Client: A loop tyrosine stands out in this site on the target, PTS sugar transporter subunit IIB from Spiroplasma.

The target sequence is: MIKILLTCSAGMSTLRLKANMKEYIKELNLDYEVKALGAIEAKASFAKGEKWDVVLLGPQVSYMKNDFTNIIGNAALNVIPAAVYAMVQGKETLELAMSLLEIKKGDCQKSGIN

The starting 72-residue minibinder is: SVFEAVKEFLKEMKEMRREMKKAVKELIEEGREAGLSEEEIERLGFEQLDNFEEVSKHKLKELIEKIEELLN

A model of the two together, with the target as the first chain:
């Protein structure tokens, strides 16, 4: 199970983006989970020991990228492009997460099987 | 000490403000390059400011809690 954290401000775009990502996950039959948390809750989730494989920051919280870099450990991290977020492009957002996982683990692993 | 906690808080807020200014400029540039309307860019910018305000209030709360701990 791959766990993706969307860290965005509260809003309708975030909910629609999560739903669109989940639709694409189901279409591809991936063992992925997507959860959306505000920035404060996202940082608290790491303090509680929650494990995330990818953290995607909405453009609204991009100014906090360095803060997240310091707390996420081995999780992959990037900012969702503003247009992808604004147009609620779930496919593109999921593909960003997938590419980050590949790059982060590419030196040691070809692909995660099981 | 209380003084050191306040100094660290102010340092963090200054850095956060600097990163916010950078993020606003990047949002405008990236949004225009991607073909977002000026209204969409403006909305995202206000969402950045709203988030900045919420995080700032949270960091202030953390400082107050730390001061209370030091005075206990």
């Amino acid at each position: 199970m791959i766990k993706i954290l969307l860290t965005c401000s509260a809003g309708m775009s975030t909910l629609r983006l999560k739903a669109n990502m989940k639709e694409y996950i189901k279409e591809l039959n991936l063992d992925y989970e997507v959860k959306a948390l505000g920035a404060i809750e996202a940082k608290a989730s790491f303090a509680k020991g929650e494990k995330w494989d990818v953290v995607l920051l909405g453009p609204q919280v991009s100014y906090m990228k360095n803060d997240f870099t310091n707390i996420i450990g081995n999780a992959a991290l990037n900012v969702i492009p503003a247009a992808v977020y604004a147009m609620v492009q779930g496919k593109e957002t999921l593909e960003l997460a997938m590419s980050l996982l590949e790059i982060k683990k590419g030196d040691c692993q070809k692909s995660g099987i099981n | 000490s209380v003084f050191e906690a306040v100094k660290e808080f102010l340092k963090e807020m200054k850095e956060m403000r600097r990163e916010m200014k950078k993020a606003v400029k990047e949002l405008i540039e990236e949004g225009r390059e991607a073909g977002l309307s000026e209204e969409e860019i403006e909305r995202l910018g206000f969402e950045q400011l709203d988030n900045f305000e919420e995080v700032s209030k949270h960091k202030l709360k953390e400082l107050i809690e730390k001061i209370e701990e030091l005075l206990n």

Consultant: That is target Y63, contacted by binder helices 1 and 2. Every structure and outcome here is computed, and none is measured.

Client: Binder N51 and F52, on helix 2, both pack against target Y63 and hydrogen-bond to it. What about N51D with F52Y?

Consultant: Predicted binding is weaker. The hydrogen bonds survive, but D51 stops packing against target Y63, and binder E47 against target Q60. Looser packing may be responsible.

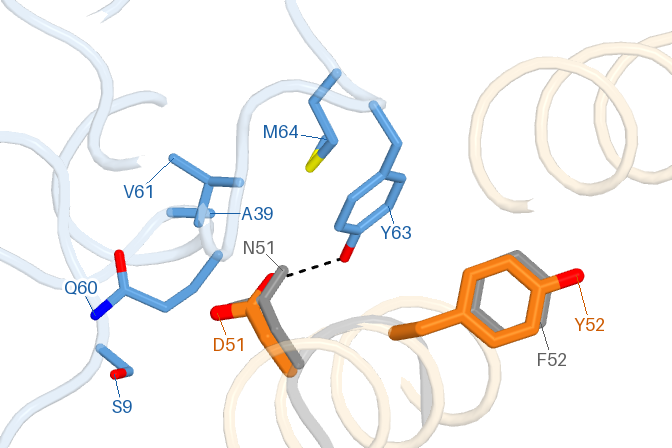
N51D and F52Y near target Q60 and Y63, with old side chains gray, new ones orange and target residues blue. The close-ups each come from a single predicted structure, whose polar contacts are dashed; a bond that most other predictions lack is treated as absent in the text.

Client: And E19D with L44V? E19, on helix 1, touches target Y63; L44, on helix 2, touches target Y85.

Consultant: The pair is predicted to diminish binding. Both contacts persist and V44 adds target P59 and A86, while binder L36 loses target A82. These shifts offer no clear explanation.

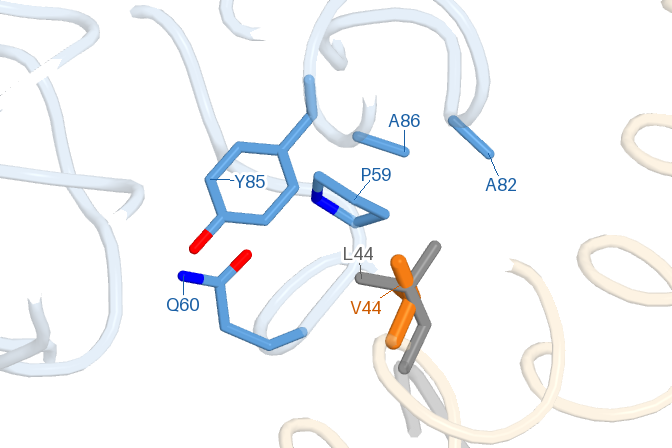
L44V near target P59, Y85 and A86.

Client: Suppose E19D joins L44A, E47K and N51V, where E47 hydrogen-bonds to target Q60?

Consultant: The modelled interface deteriorates sharply, and the candidate cannot be placed reliably. Changing hydrogen-bonding side chains while shrinking leucine may remove too much support.

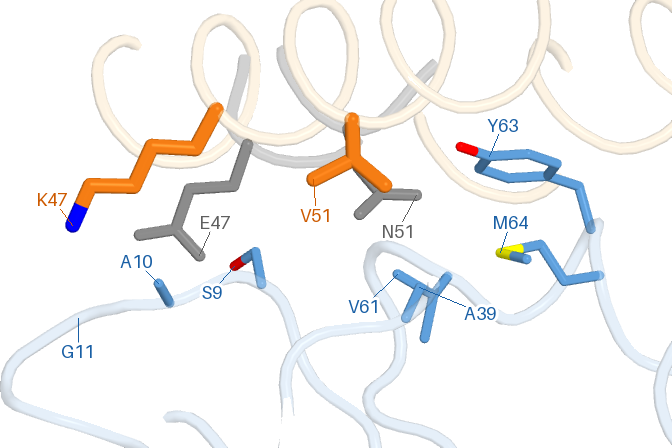
N51V and E47K with target S9, V61 and Y63.

Client: What about just L44V and E47N, at the contacts with target Y85 and Q60?

Consultant: This candidate is expected to be a far weaker binder, again with uncertain placement. Perhaps this patch needs longer side chains. The starting design remains the incumbent.

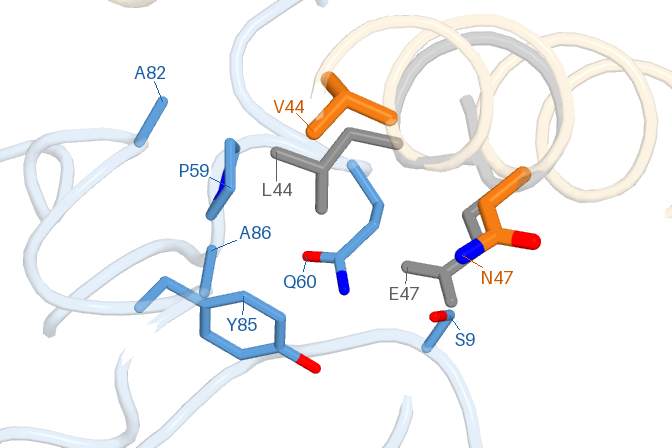
L44V and E47N laid onto the earlier pose, near target Q60 and Y85.

Client: How about E19D with N51S, both at contacts with target Y63?

Consultant: Predicted binding is stronger, and both carry forward. S51 keeps asparagine's contacts with less bulk, D19 gains a hydrogen bond to target N66, and binder K59 forms a salt bridge with target D67. These polar links plausibly help, though neither replacement is isolated.

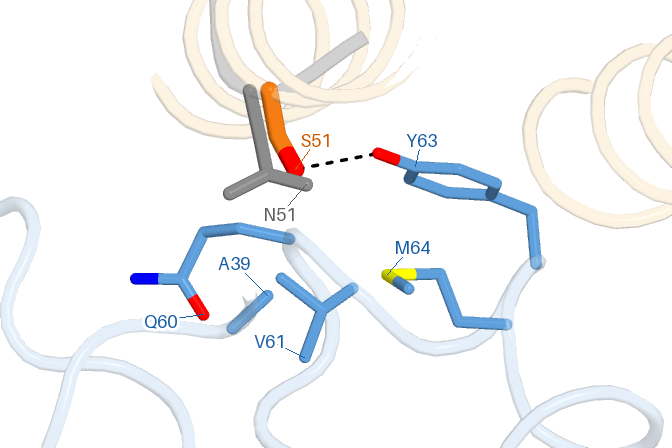
N51S near target V61 and Y63.

Client: Consider M20R, K22Q, S51D and E54R. M20 and S51 touch target Y63, E54 touches target I40, and K22 has no lasting contact.

Consultant: Predicted binding is essentially unchanged, so the incumbent stays. Extra packing, including D51 against target V61, may offset losing the salt bridge and binder D19's contact with target Y63.

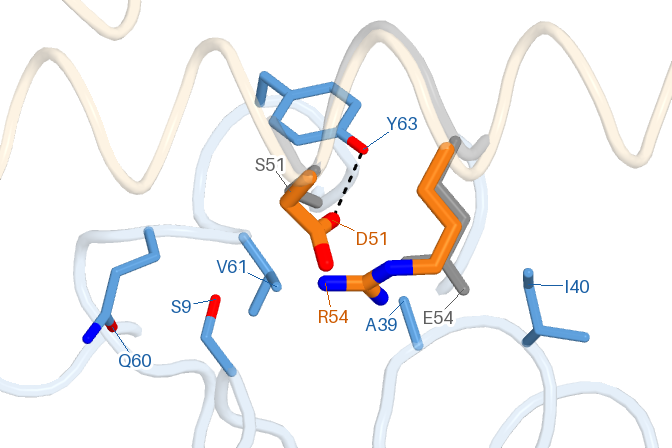
S51D and E54R near target I40, V61 and Y63.

Client: What of D19M and F52W? Both old residues meet target Y63, and D19 bonds to target N66.

Consultant: They are predicted to weaken binding. W52 keeps phenylalanine's contacts, but M19 touches target N66 without the hydrogen bond, a possible cost of losing the carboxylate.

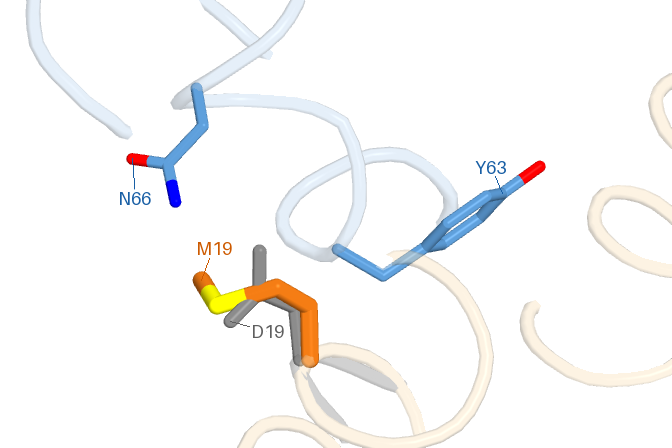
D19M beside target Y63 and N66.

Client: And K11R, S51N, F52Y and E54R? K11 lacks a steady partner; the others meet target Y63 or I40.

Consultant: The modelled interface deteriorates. N51 bonds to target Y63 without packing against it, and R54 only grazes target I40, suggesting a looser fit.

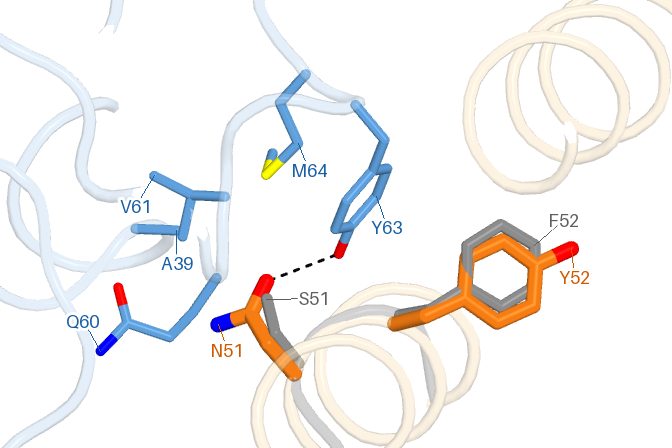
S51N and F52Y near target Y63 and M64.

Client: Binder L36, in the loop, rests against target A83 and A86. What happens with L36V plus D19T, at the link to target N66?

Consultant: Predicted binding is much weaker. T19 loses that link, and V36 has no stable contact. Valine may be too short to reach the alanine patch.

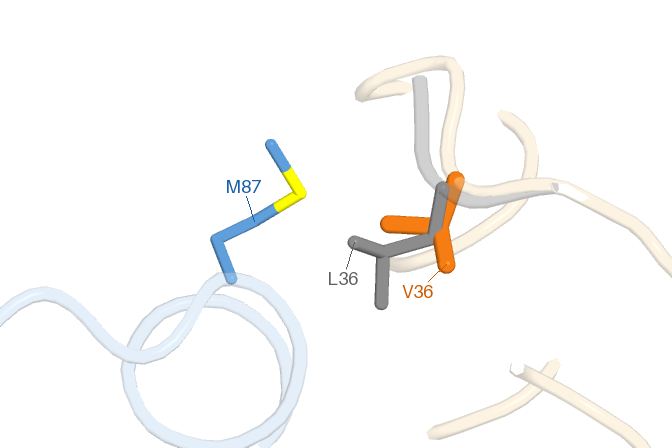
L36V near target M87, with the old binder laid onto the new pose.

Client: What about D19V, L44N, E47H and F52L, which respectively contact target N66, Y85, Q60 and Y63?

Consultant: They are predicted to diminish binding greatly, leaving no trustworthy arrangement. Disturbing polar and hydrophobic contacts together is a likely cause.

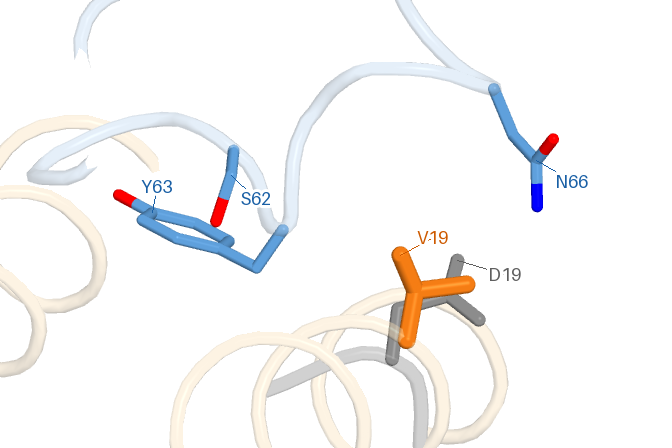
D19V laid onto the earlier pose, near target Y63 and N66.

Client: Binder Q48 touches target Q60 and bonds to the backbone of target P59. How does Q48M fare with F52Y, beside target Y63?

Consultant: The modelled interface improves, making this the incumbent. M48 gives up the hydrogen bond and packs against target Q60 and Y63, while Y52 keeps phenylalanine's contacts. Flexible, nonpolar methionine may suit the target's ring, but either replacement could contribute.

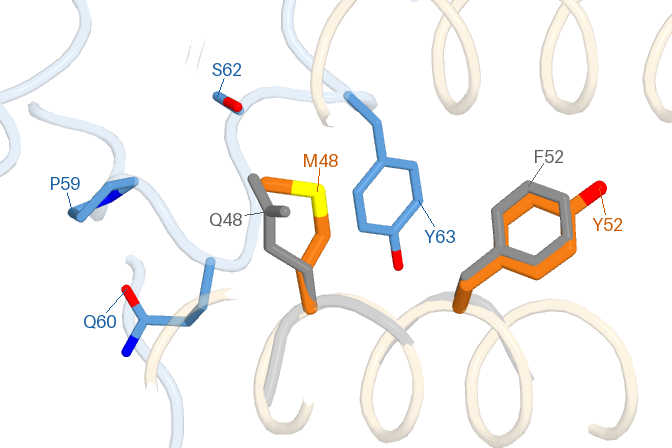
Q48M and F52Y near target P59, Q60 and Y63.

Client: Do E42D and F46G matter? Neither helix 2 position steadily contacts the target.

Consultant: Predicted binding stays about level, and neither is kept. The new residues also lack steady contacts, which probably explains it.

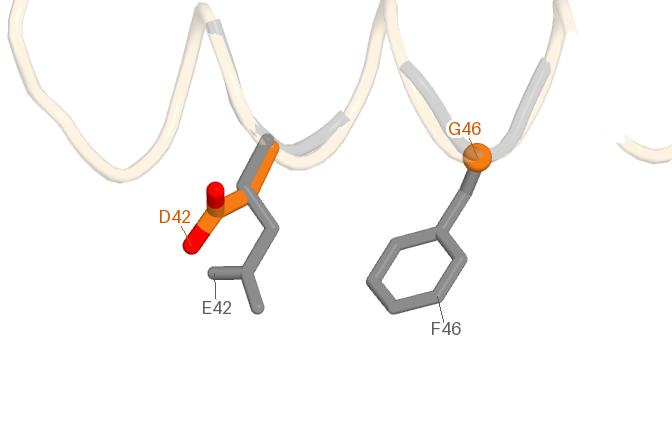
E42D and F46G, with no target residue close enough to draw.

Client: And K21I, off the interface, with S51H, against target Y63?

Consultant: That candidate is expected to be a weaker binder. H51 adds target S9 and V61, but binder K59 loses its salt bridge. The bulkier ring might shift helix 2.

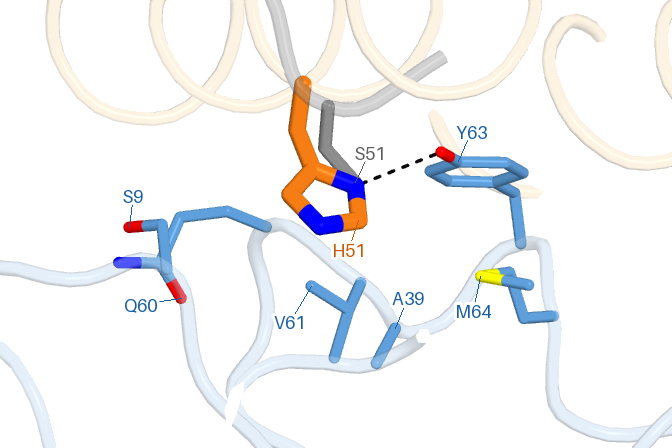
S51H near target S9, V61 and Y63.

Client: What about D19T and K59R? D19 bonds to target N66; K59 pairs with target D67, near the like-charged target K43.

Consultant: They are predicted to weaken binding substantially. T19 bonds to the backbone of target Y63 instead, and R59 finds no steady partner. Losing both original polar links probably hurts.

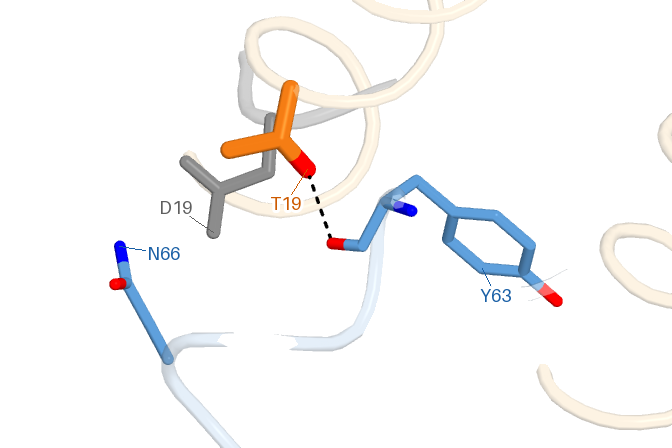
D19T beside target Y63 and N66.

Client: Binder A23 touches target Y63, while binder R43 has no regular contact. What follows from A23E and R43E?

Consultant: Predicted binding is weaker, although E23 gains a hydrogen bond to target S62. Crowding a charge beside the ring may cost more than that bond returns.

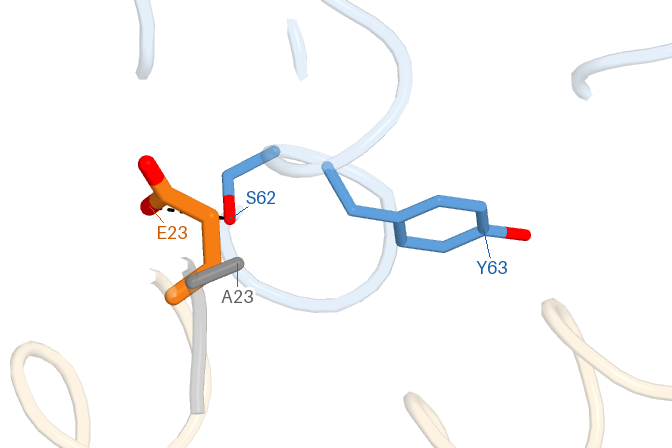
A23E beside target S62 and Y63.

Client: How about M16W and D19P, where helix 1 meets target Y63 and N66?

Consultant: The modelled interface deteriorates badly. W16 hydrogen-bonds to target D67, but the salt bridge and the bond to target N66 disappear. Proline may also distort the helix.

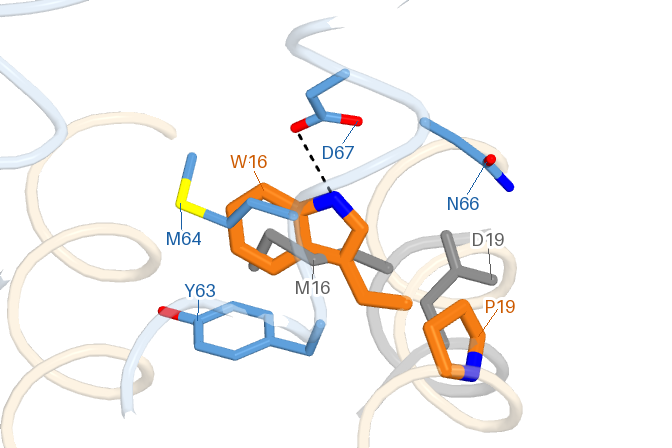
M16W and D19P near target Y63, N66 and D67.

Client: And L44F with M48E? L44 touches target Y85; M48 touches target Q60 and Y63.

Consultant: Predicted binding is far weaker. Yet F44 packs more widely, and E48 hydrogen-bonds to target S62 and Y63. The contacts don't explain it; burying glutamate's charge might.

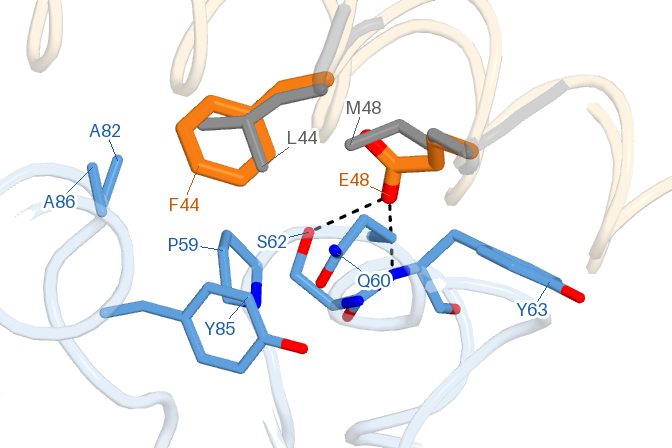
M48E and L44F near target S62, Y63 and Y85.

Client: What about D19L and M48W, both at contacts with target Y63?

Consultant: The candidate is expected to be a much weaker binder. L19 loses the bond to target N66, W48 leaves target Y63 and reaches target Y85, and binder A23 and L44 lose their tyrosine contacts. Tryptophan's bulk may displace the binder.

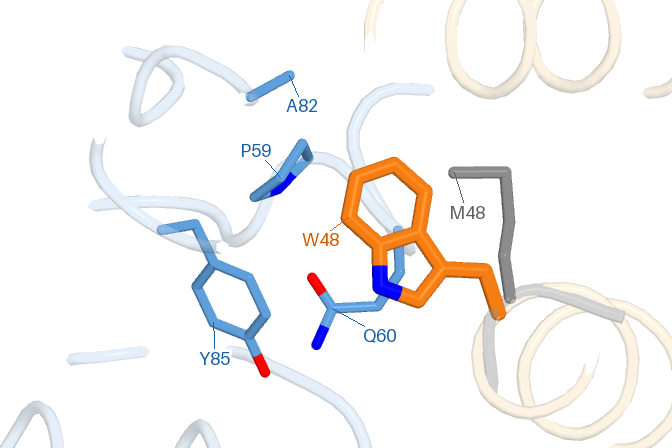
M48W near target Q60 and Y85, with the old binder laid onto the new pose.

Client: Consider E40T, F46G, K59R and L60R. E40 touches target A86, K59 pairs with target D67, and the others lack steady contacts.

Consultant: Together they are predicted to boost binding, and all are kept. R59 retains the salt bridge here, still near target K43; T40 only brushes target A86; G46 and R60 remain unengaged. The contacts leave the gain unexplained.

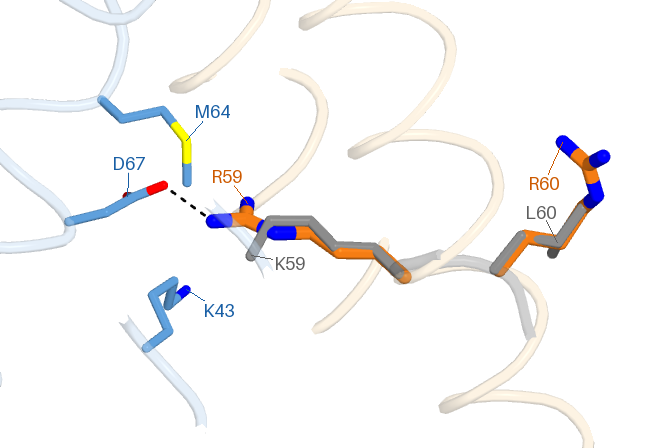
K59R and L60R near target K43, M64 and D67.

Client: Which design is best overall?

Consultant: That candidate, with far stronger predicted binding than the start and a confidently modelled interface. It carries E19D, E40T, F46G, Q48M, N51S, F52Y, K59R and L60R.

Its sequence is: SVFEAVKEFLKEMKEMRRDMKKAVKELIEEGREAGLSEETIERLGGEMLDSYEEVSKHRRKELIEKIEELLN

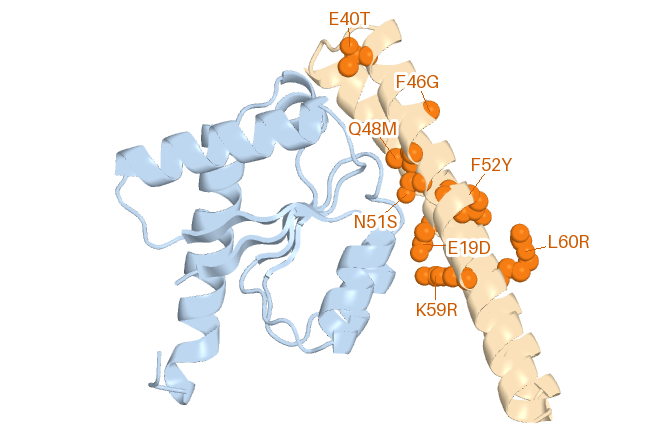
The final complex, target pale blue and binder pale orange, with side chains changed from the start as orange spheres.

Client: So what does this target want?

Consultant: The predictions favor surrounding target Y63 with nonpolar binder M16, M20, A23 and M48, a small polar S51 and an aromatic Y52. They also favor aspartate at binder 19 for target N66, and a positive side chain at binder 59 that reaches target D67.

Further out, they favor binder L36 on the target's alanine patch, L44 against target P59 and Y85, and E47 against target Q60. Binder E30 meets target P81 and A82, binder V55 meets target M64, and binder E54 and H58 meet target I40.

They disfavor giving up binder D19, shortening the leucines at 36 and 44, or placing charge or bulk at binder 23 and 48. Because the replacements come in groups, these preferences are inferences. Extra contacts alone are a poor guide to predicted binding, especially when they displace existing ones.